# Shaping an antibody interface with the KH-like domain of Der

The starting design is an antibody Fv modelled against the KH-like domain of the GTPase Der from Clostridium kluyveri.

Target: KQIKTGILNDIIGKIVMMKEPPVVGNKRLKIYYVTQIGTKPPTFVFFVNDSKCIHFSYRRYIENQLRDSFDFTGTGIKLEFRERK

Starting design: VH: QVQLVQSGAEVKKPGASVKVSCKAFGYTFTDYLMHWVRQAPGQGLEWVGWILINVGITNYAQKFQGRVTMTRDTSISTAYMELSRLRSDDTAVYYCARGPVETGEMDIWGQGTMVTVSS VL: DIQMTQSPSSVSASVGDRVTIACRASESISNDLNWYQQRPGKAPQLLIYAASTLQSGVPSRFSGSGSGTDFTLTINSLQPEDFATYYCQQDDTSPYTFGGGTKLEIK

In silico complex, binder last:
Amino acid sequence: KQIKTGILNDIIGKIVMMKEPPVVGNKRLKIYYVTQIGTKPPTFVFFVNDSKCIHFSYRRYIENQLRDSFDFTGTGIKLEFRERK
Amino acid sequence: QVQLVQSGAEVKKPGASVKVSCKAFGYTFTDYLMHWVRQAPGQGLEWVGWILINVGITNYAQKFQGRVTMTRDTSISTAYMELSRLRSDDTAVYYCARGPVETGEMDIWGQGTMVTVSS
Amino acid sequence: DIQMTQSPSSVSASVGDRVTIACRASESISNDLNWYQQRPGKAPQLLIYAASTLQSGVPSRFSGSGSGTDFTLTINSLQPEDFATYYCQQDDTSPYTFGGGTKLEIK
Repeated sequence: KQIKTGILNDIIGKIVMMKEPPVVGNKRLKIYYVTQIGTKPPTFVFFVNDSKCIHFSYRRYIENQLRDSFDFTGTGIKLEFRERK
Repeated sequence: QVQLVQSGAEVKKPGASVKVSCKAFGYTFTDYLMHWVRQAPGQGLEWVGWILINVGITNYAQKFQGRVTMTRDTSISTAYMELSRLRSDDTAVYYCARGPVETGEMDIWGQGTMVTVSS
Repeated sequence: DIQMTQSPSSVSASVGDRVTIACRASESISNDLNWYQQRPGKAPQLLIYAASTLQSGVPSRFSGSGSGTDFTLTINSLQPEDFATYYCQQDDTSPYTFGGGTKLEIK
């Protein structure tokens, strides 16, 4: 199942508005955009300000929201976080 | 049979609110987006927003932000759109339309609900 | 917002004719373009999605082409039931804007 980048970014934007990323060190995670790079398993790349400021609980929050939004329940989902140059 | 059945026509005065319902039949309601699209008499189509039925996340066109609220009740497979502070240029047929959660096309449409706003 | 411009705004044609309707996006939308048919007094119906993919149940005389900013809907061998208004719609970026419509009148 391939999700269009526009829809994916709309939903991720709302997910972040519902619960902001926590501060890690002196930075708050900022997600610039997300795209799906795989379907077996569903694999999502998040382009961010700093890949080291993702809190484990927030990663899990994103993962759970994607499962519920796109019916990936019971499916392994891969999240990758990459710094935007 | 897959279909969407909307509530009946409404006549409202400026400043009032209207809530249109859209009941889904023949498919798994929670697997889809529900879009709302309006059409003023003799005019084209205008996207109002969508609600992601399973989780209740909404996305509204900026023009309606602050005046529109989309909700759903999954126990009765029904989506709702409420538009507040109505004005005469809100007069239109309002459609609900189902679409896949992964793309933005709208493959099943309700019959439309005429909302007339007049003094 | 991405503006969608349709042309012509109306067209008259005879049964059996080939009709082409154009839709232009104000910025690139790759192949994220859908076409709808709306018969008078009825709700729109999806004809084509992803620029060129026919929706199930749509007659093969309908076809779509294009990518980027320029898209076309073609109706080969026009039939009486094709009298309707046609709308393009982009689903690249919300708001999912529609073109202004093209009214097809059959002579």

Every structure and binding effect here is computed, and none has been measured. Numbering runs sequentially along each chain. HC and LC mark the antibody's heavy and light chains, and residues without either label belong to the target.

CDR-H2 lies across the target's helices. HC Trp50 and HC Leu52 meet Ile11, HC Ile57 covers Lys14 and Met18, and HC Asn54 hydrogen-bonds to the backbone of Asp68. HC Asn59 and LC Ser94 both hydrogen-bond to Asp10. In CDR-H3, HC Val101 rests on Phe70, and HC Glu102 pairs backbone to backbone with Lys4. That lysine, in a loop, also forms salt bridges with LC Asp32 and LC Asp91.

## CDR-H2 and the patch around Asp68

The HC Val55→Thr/Thr103→Ser/Gly104→Ser variant is predicted to bind more tightly than the starting design. HC residue 55 still lies against Asp68, HC residue 103 still meets Lys4, and HC residue 104 still only grazes Ile7. Threonine may suit an acidic neighbour better than valine does, but the contacts do not explain the gain. All three swaps carry forward.

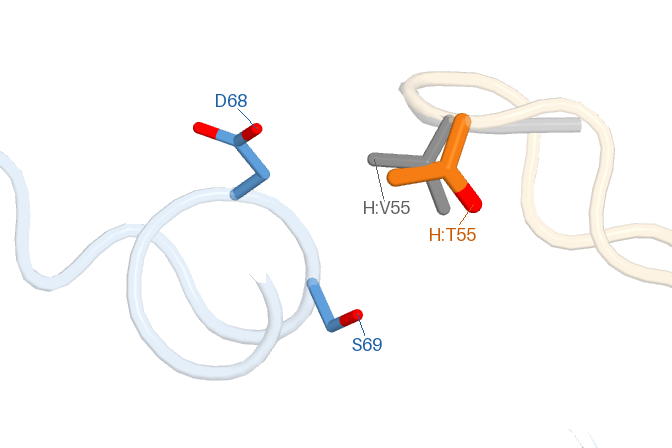
HC Val55→Thr beside Asp68 and Ser69, with the old side chain gray, the new one orange and target residues blue. The close-ups each come from a single predicted structure, whose polar contacts are dashed; the description keeps to bonds found in a majority of the models.

Carrying HC Leu52→Val/Thr55→Ala/Ile57→Thr, the modelled complex appears less stable than the best design so far. HC Val52 and HC Ala55 keep the old contacts, but HC Thr57 loses Met18. Giving up that hydrophobic partner is a plausible cost. The swaps are dropped.

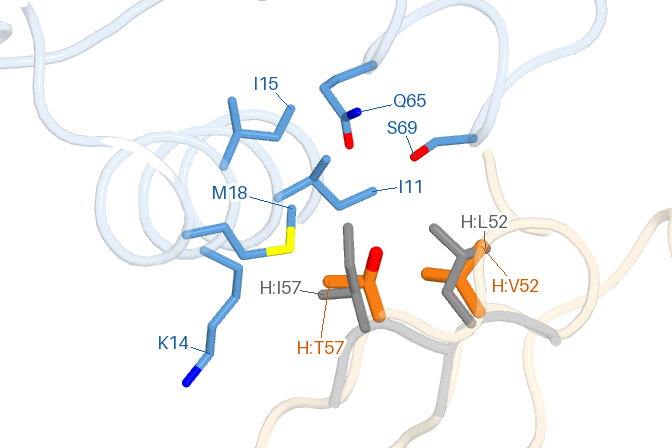
HC Ile57→Thr/Leu52→Val near Ile11, Lys14, Met18 and Ser69.

With HC Thr55→Lys/Asn59→Arg, predicted binding falls steeply. The old residues touch Asp68, Asp10 and Lys14, while the variant has no reliable placement to inspect. Long, positive side chains may crowd this surface or repel Lys14, despite the acids nearby.

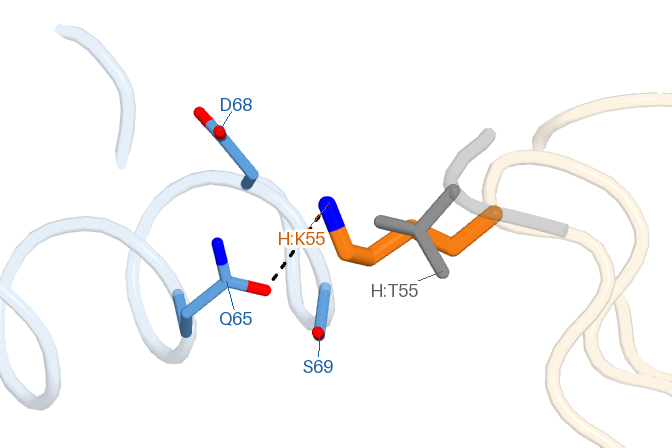
HC Thr55→Lys with Gln65, Asp68 and Ser69.

## The Lys4 loop and neighbouring Ile7

The LC Asp91→Glu variant is expected to bind less tightly than the best design so far. The salt bridge to Lys4 survives and gains some packing, while HC Glu102 loses a contact with Lys1. Since the charge is unchanged, the shorter aspartate probably fits the space better.

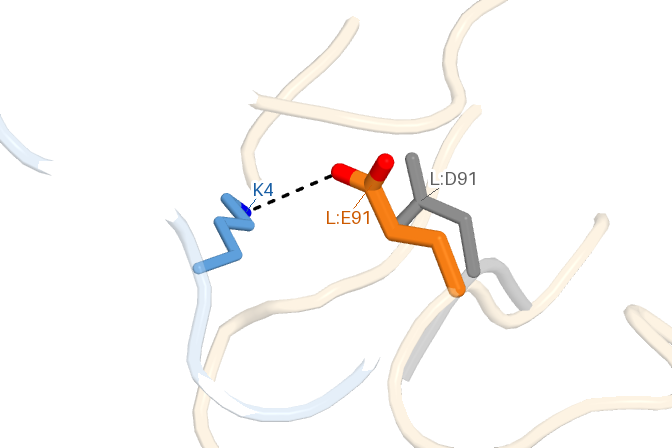
LC Asp91→Glu beside Lys4.

Carrying HC Trp50→Asn/HC Glu102→Ile/LC Ser94→Asn, the computed complex appears far less stable. The original residues cover Ile11, line the Lys4 loop and hydrogen-bond to Asp10, respectively. The new arrangement is uncertain, so the loss cannot be traced to any one site.

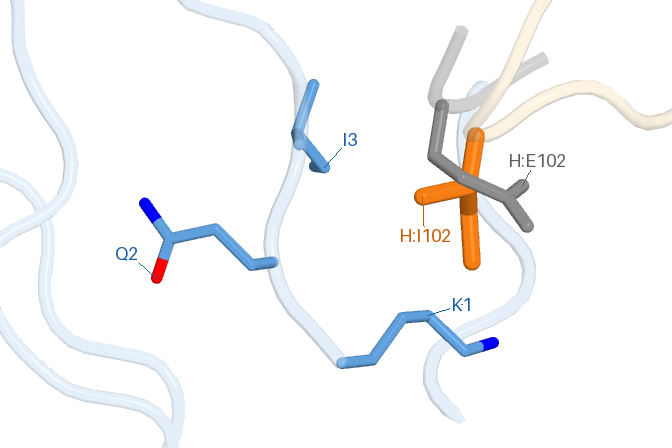
HC Glu102→Ile with Lys1, Gln2 and Ile3.

With HC Asn59→Glu/HC Glu102→Met/LC Asp91→Thr, predicted binding drops sharply. No trustworthy pose emerges. Removing a salt-bridge partner of Lys4 and placing an acid near Asp10 could both contribute.

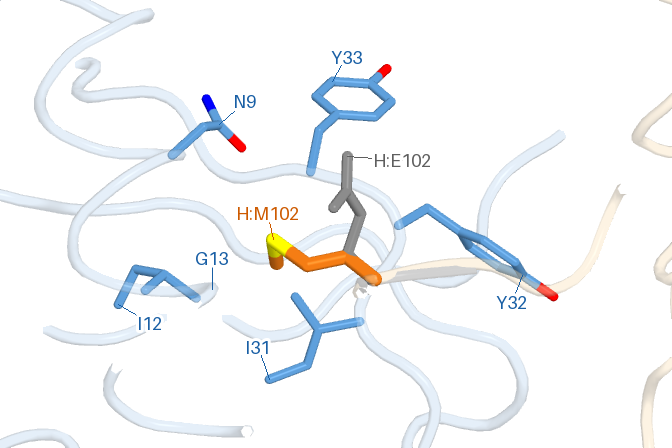
HC Glu102→Met, with the old binder laid onto the new pose, near the target's Asn9, Ile12, Ile31 and Tyr33.

The HC Leu33→Phe/LC Thr93→Ser variant is predicted to bind far more tightly than the best design so far. HC residue 33 sits against Ile7 before and after, while LC residue 93 makes no lasting target contact in either form. The broader aromatic ring may cover Ile7 better, although the paired swaps leave the credit unresolved. Both are kept.

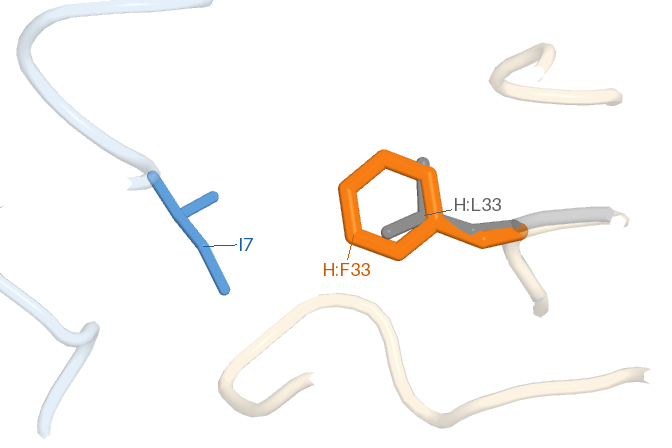
HC Leu33→Phe beside Ile7.

## The helical face from Asp10 to Phe70

Carrying HC Asn59→Gln, the modelled complex appears about as stable as the best design so far. Glutamine keeps the hydrogen bond to Asp10 and adds one to Lys14. The cost of ordering a longer side chain may offset that extra bond, and HC Asn59 stays.

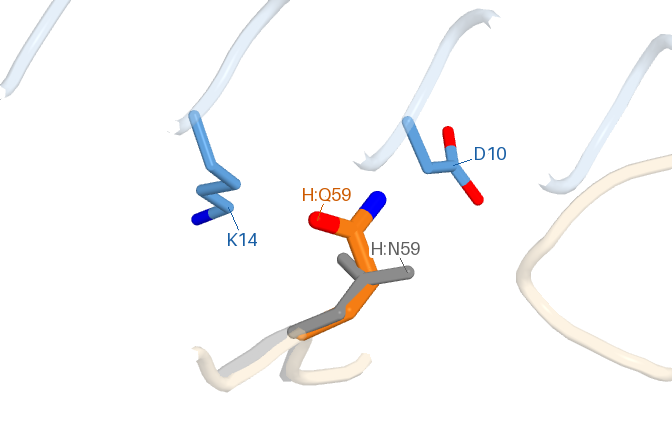
HC Asn59→Gln with Asp10 and Lys14.

With HC Leu52→Val/HC Val101→Ile/LC Asp91→Tyr, computed binding goes down greatly. The two heavy-chain positions keep Ser69 and Phe70. LC Tyr91 touches Lys4 but cannot form the salt bridge, and HC Ser103 and LC Asp32 lose their packing against that lysine. Disruption around Lys4 is the likeliest explanation.

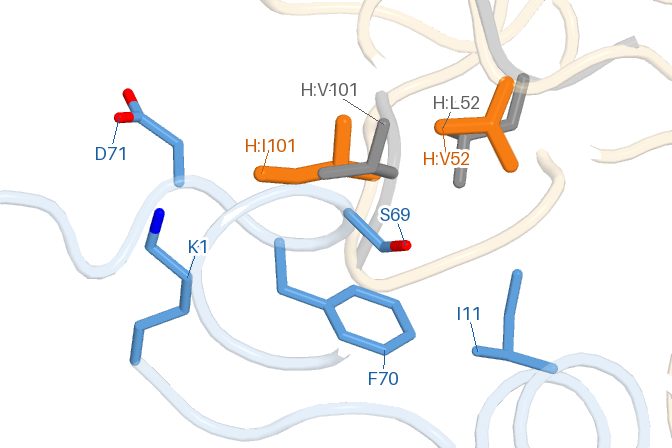
HC Val101→Ile/Leu52→Val near Ile11, Ser69 and Phe70.

The HC Ile57→Leu/HC Ser104→Gly/LC Ser93→Thr variant is expected to bind about as tightly as the best design so far, and is not adopted. HC Leu57 retains Lys14 and Met18 and adds Ile15, while the two reverted positions still make little or no contact. Undoing the LC swap without evident cost hints that HC Phe33 drives the earlier gain, though effects here could cancel.

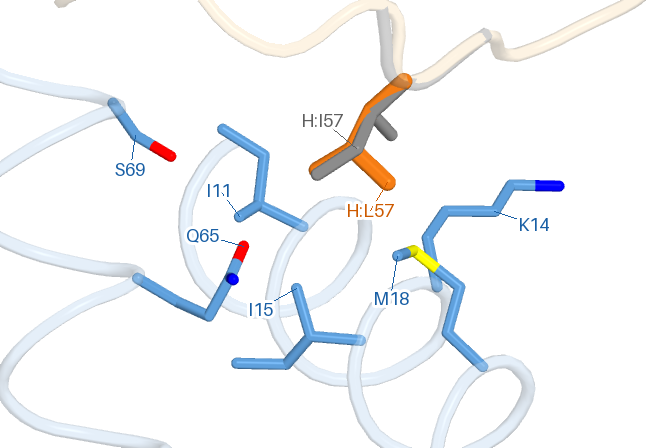
HC Ile57→Leu near Lys14, Ile15 and Met18.

Carrying HC Asn59→Asp/Val101→Tyr, the predicted complex appears much less stable. Its geometry is too uncertain to read. An acid replacing a hydrogen-bond partner of Asp10 may bring repulsion, and tyrosine may be bulky for the space beside Phe70.

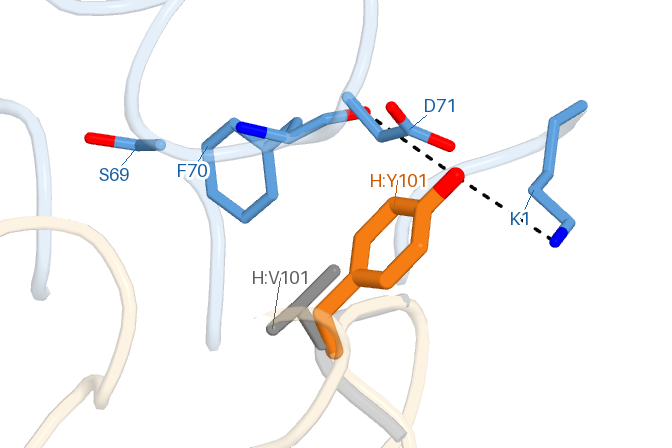
HC Val101→Tyr with Lys1, Ser69, Phe70 and Asp71.

With HC Ile57→Tyr/HC Ser103→Asp/LC Ser94→Glu, modelled binding falls a long way. HC Tyr57 trades Met18 for Ile11, Ile15 and a hydrogen bond to Gln65, and HC Asp103 gains a salt bridge to Lys4. However, LC Glu94 brings negative charge up to Asp10, which loses its hydrogen bonds from both chains. That disturbance may outweigh the new contacts.

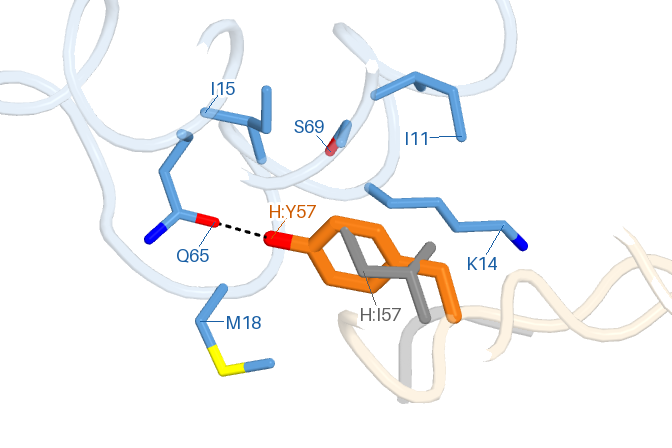
HC Ile57→Tyr near Ile11, Lys14, Ile15, Met18 and Gln65.

## CDR-H3 and the light chain around Lys4

The HC Ser103→Thr variant is predicted to bind slightly more tightly than the best design so far. Packing against Lys4 gives way to a backbone hydrogen bond, and HC Glu102 gains a salt bridge to Lys1. The branched threonine may steady the loop. This return to the starting residue is kept, showing that a swap accepted in a group need not be helpful itself.

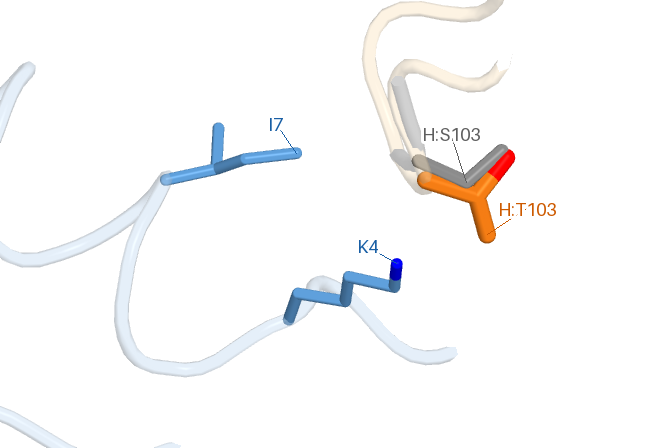
HC Ser103→Thr beside Lys4 and Ile7.

Carrying LC Asp92→Lys, the computed complex appears about as stable as the best design so far. Either residue only brushes Gly6, which may be why reversing the charge matters little, even though HC Glu102 loses its salt bridge to Lys1. LC Asp92 stays.

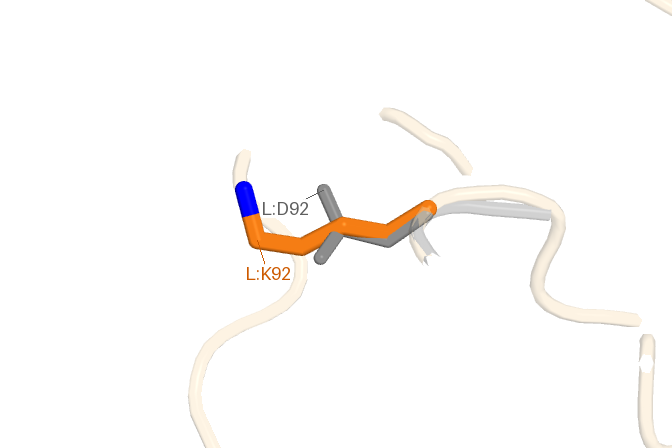
LC Asp92→Lys, with no target residue close enough to draw.

With HC Val101→Tyr/LC Asp32→Trp, predicted binding goes down. HC Tyr101 keeps Phe70, reaches Ile3, and hydrogen-bonds to Lys1 and the Phe70 backbone. Yet LC Trp32 gives up a salt bridge to Lys4, and HC Glu102 loses its own to Lys1. The added contacts seem not to repay the lost charge pairs.

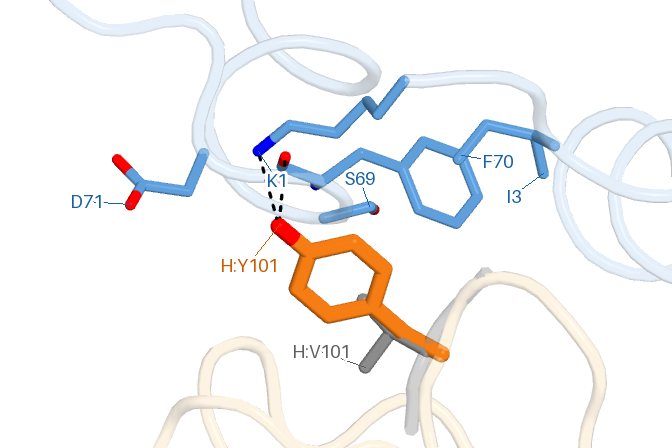
HC Val101→Tyr near Lys1, Ile3 and Phe70.

## Asp10, Ile11 and their partners

The LC Ser94→Asp variant is expected to bind less tightly than the best design so far. A hydroxyl that hydrogen-bonds to Asp10 becomes a carboxylate facing a like charge. This lone swap supports the repulsion inferred for glutamate at the same position.

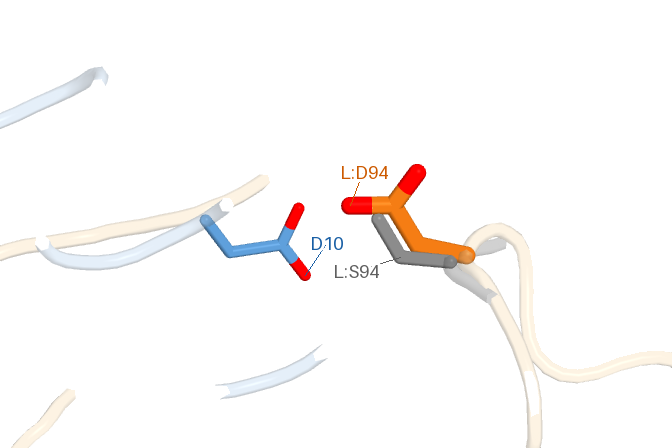
LC Ser94→Asp beside Asp10.

Carrying HC Leu52→Thr/Ile57→Trp/Asn59→Gln, the modelled complex appears far less stable. HC Trp57 spreads over Ile11, Lys14, Ile15 and Met18, but HC Trp50 loses Ile11, HC Thr52 loses Ser69, and HC Gln59 bonds to Lys14 instead of Asp10. Since that glutamine alone changes little, crowding by the new tryptophan or the loss of HC Leu52 is the more likely cause.

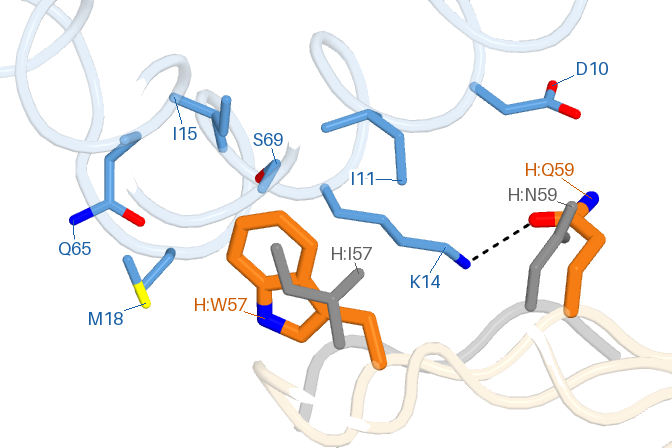
HC Ile57→Trp/Asn59→Gln near Asp10, Ile11, Lys14, Ile15 and Met18.

## The whole interface

The best design overall carries HC Leu33→Phe/HC Val55→Thr/HC Gly104→Ser/LC Thr93→Ser. Its interface is modelled with confidence, and it is predicted to bind far more tightly than the starting design.

Final design: VH: QVQLVQSGAEVKKPGASVKVSCKAFGYTFTDYFMHWVRQAPGQGLEWVGWILINTGITNYAQKFQGRVTMTRDTSISTAYMELSRLRSDDTAVYYCARGPVETSEMDIWGQGTMVTVSS VL: DIQMTQSPSSVSASVGDRVTIACRASESISNDLNWYQQRPGKAPQLLIYAASTLQSGVPSRFSGSGSGTDFTLTINSLQPEDFATYYCQQDDSSPYTFGGGTKLEIK

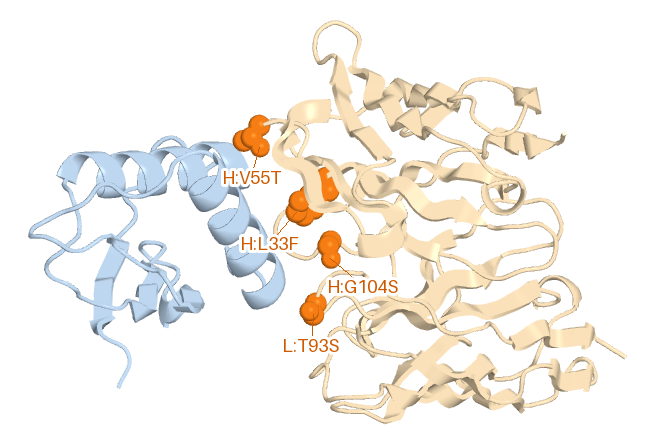
The final complex, with the target pale blue, the binder pale orange and side chains that differ from the start as orange spheres.

On the helices, the predictions favor hydrophobic cover: aromatic HC Phe33 and HC Trp50 over Ile7 and Ile11, compact HC Val101 on Phe70, and a medium aliphatic side chain at HC position 57 that reaches Met18. HC Leu52, HC Asn54 and HC Thr55 line Ser69 and Asp68. Evidence for these choices comes from grouped swaps or retained contacts, so each remains tentative.

Around Lys4, they favor short acids at LC positions 32 and 91, with backbone hydrogen bonds from HC Glu102 and HC Thr103. Asp10 is best served by neutral hydrogen-bond donors, namely serine at LC position 94 and an amide at HC position 59. The predictions argue against acids beside Asp10, against giving up the salt bridges to Lys4, and against bulky swaps that add contacts at the expense of those their neighbours already make.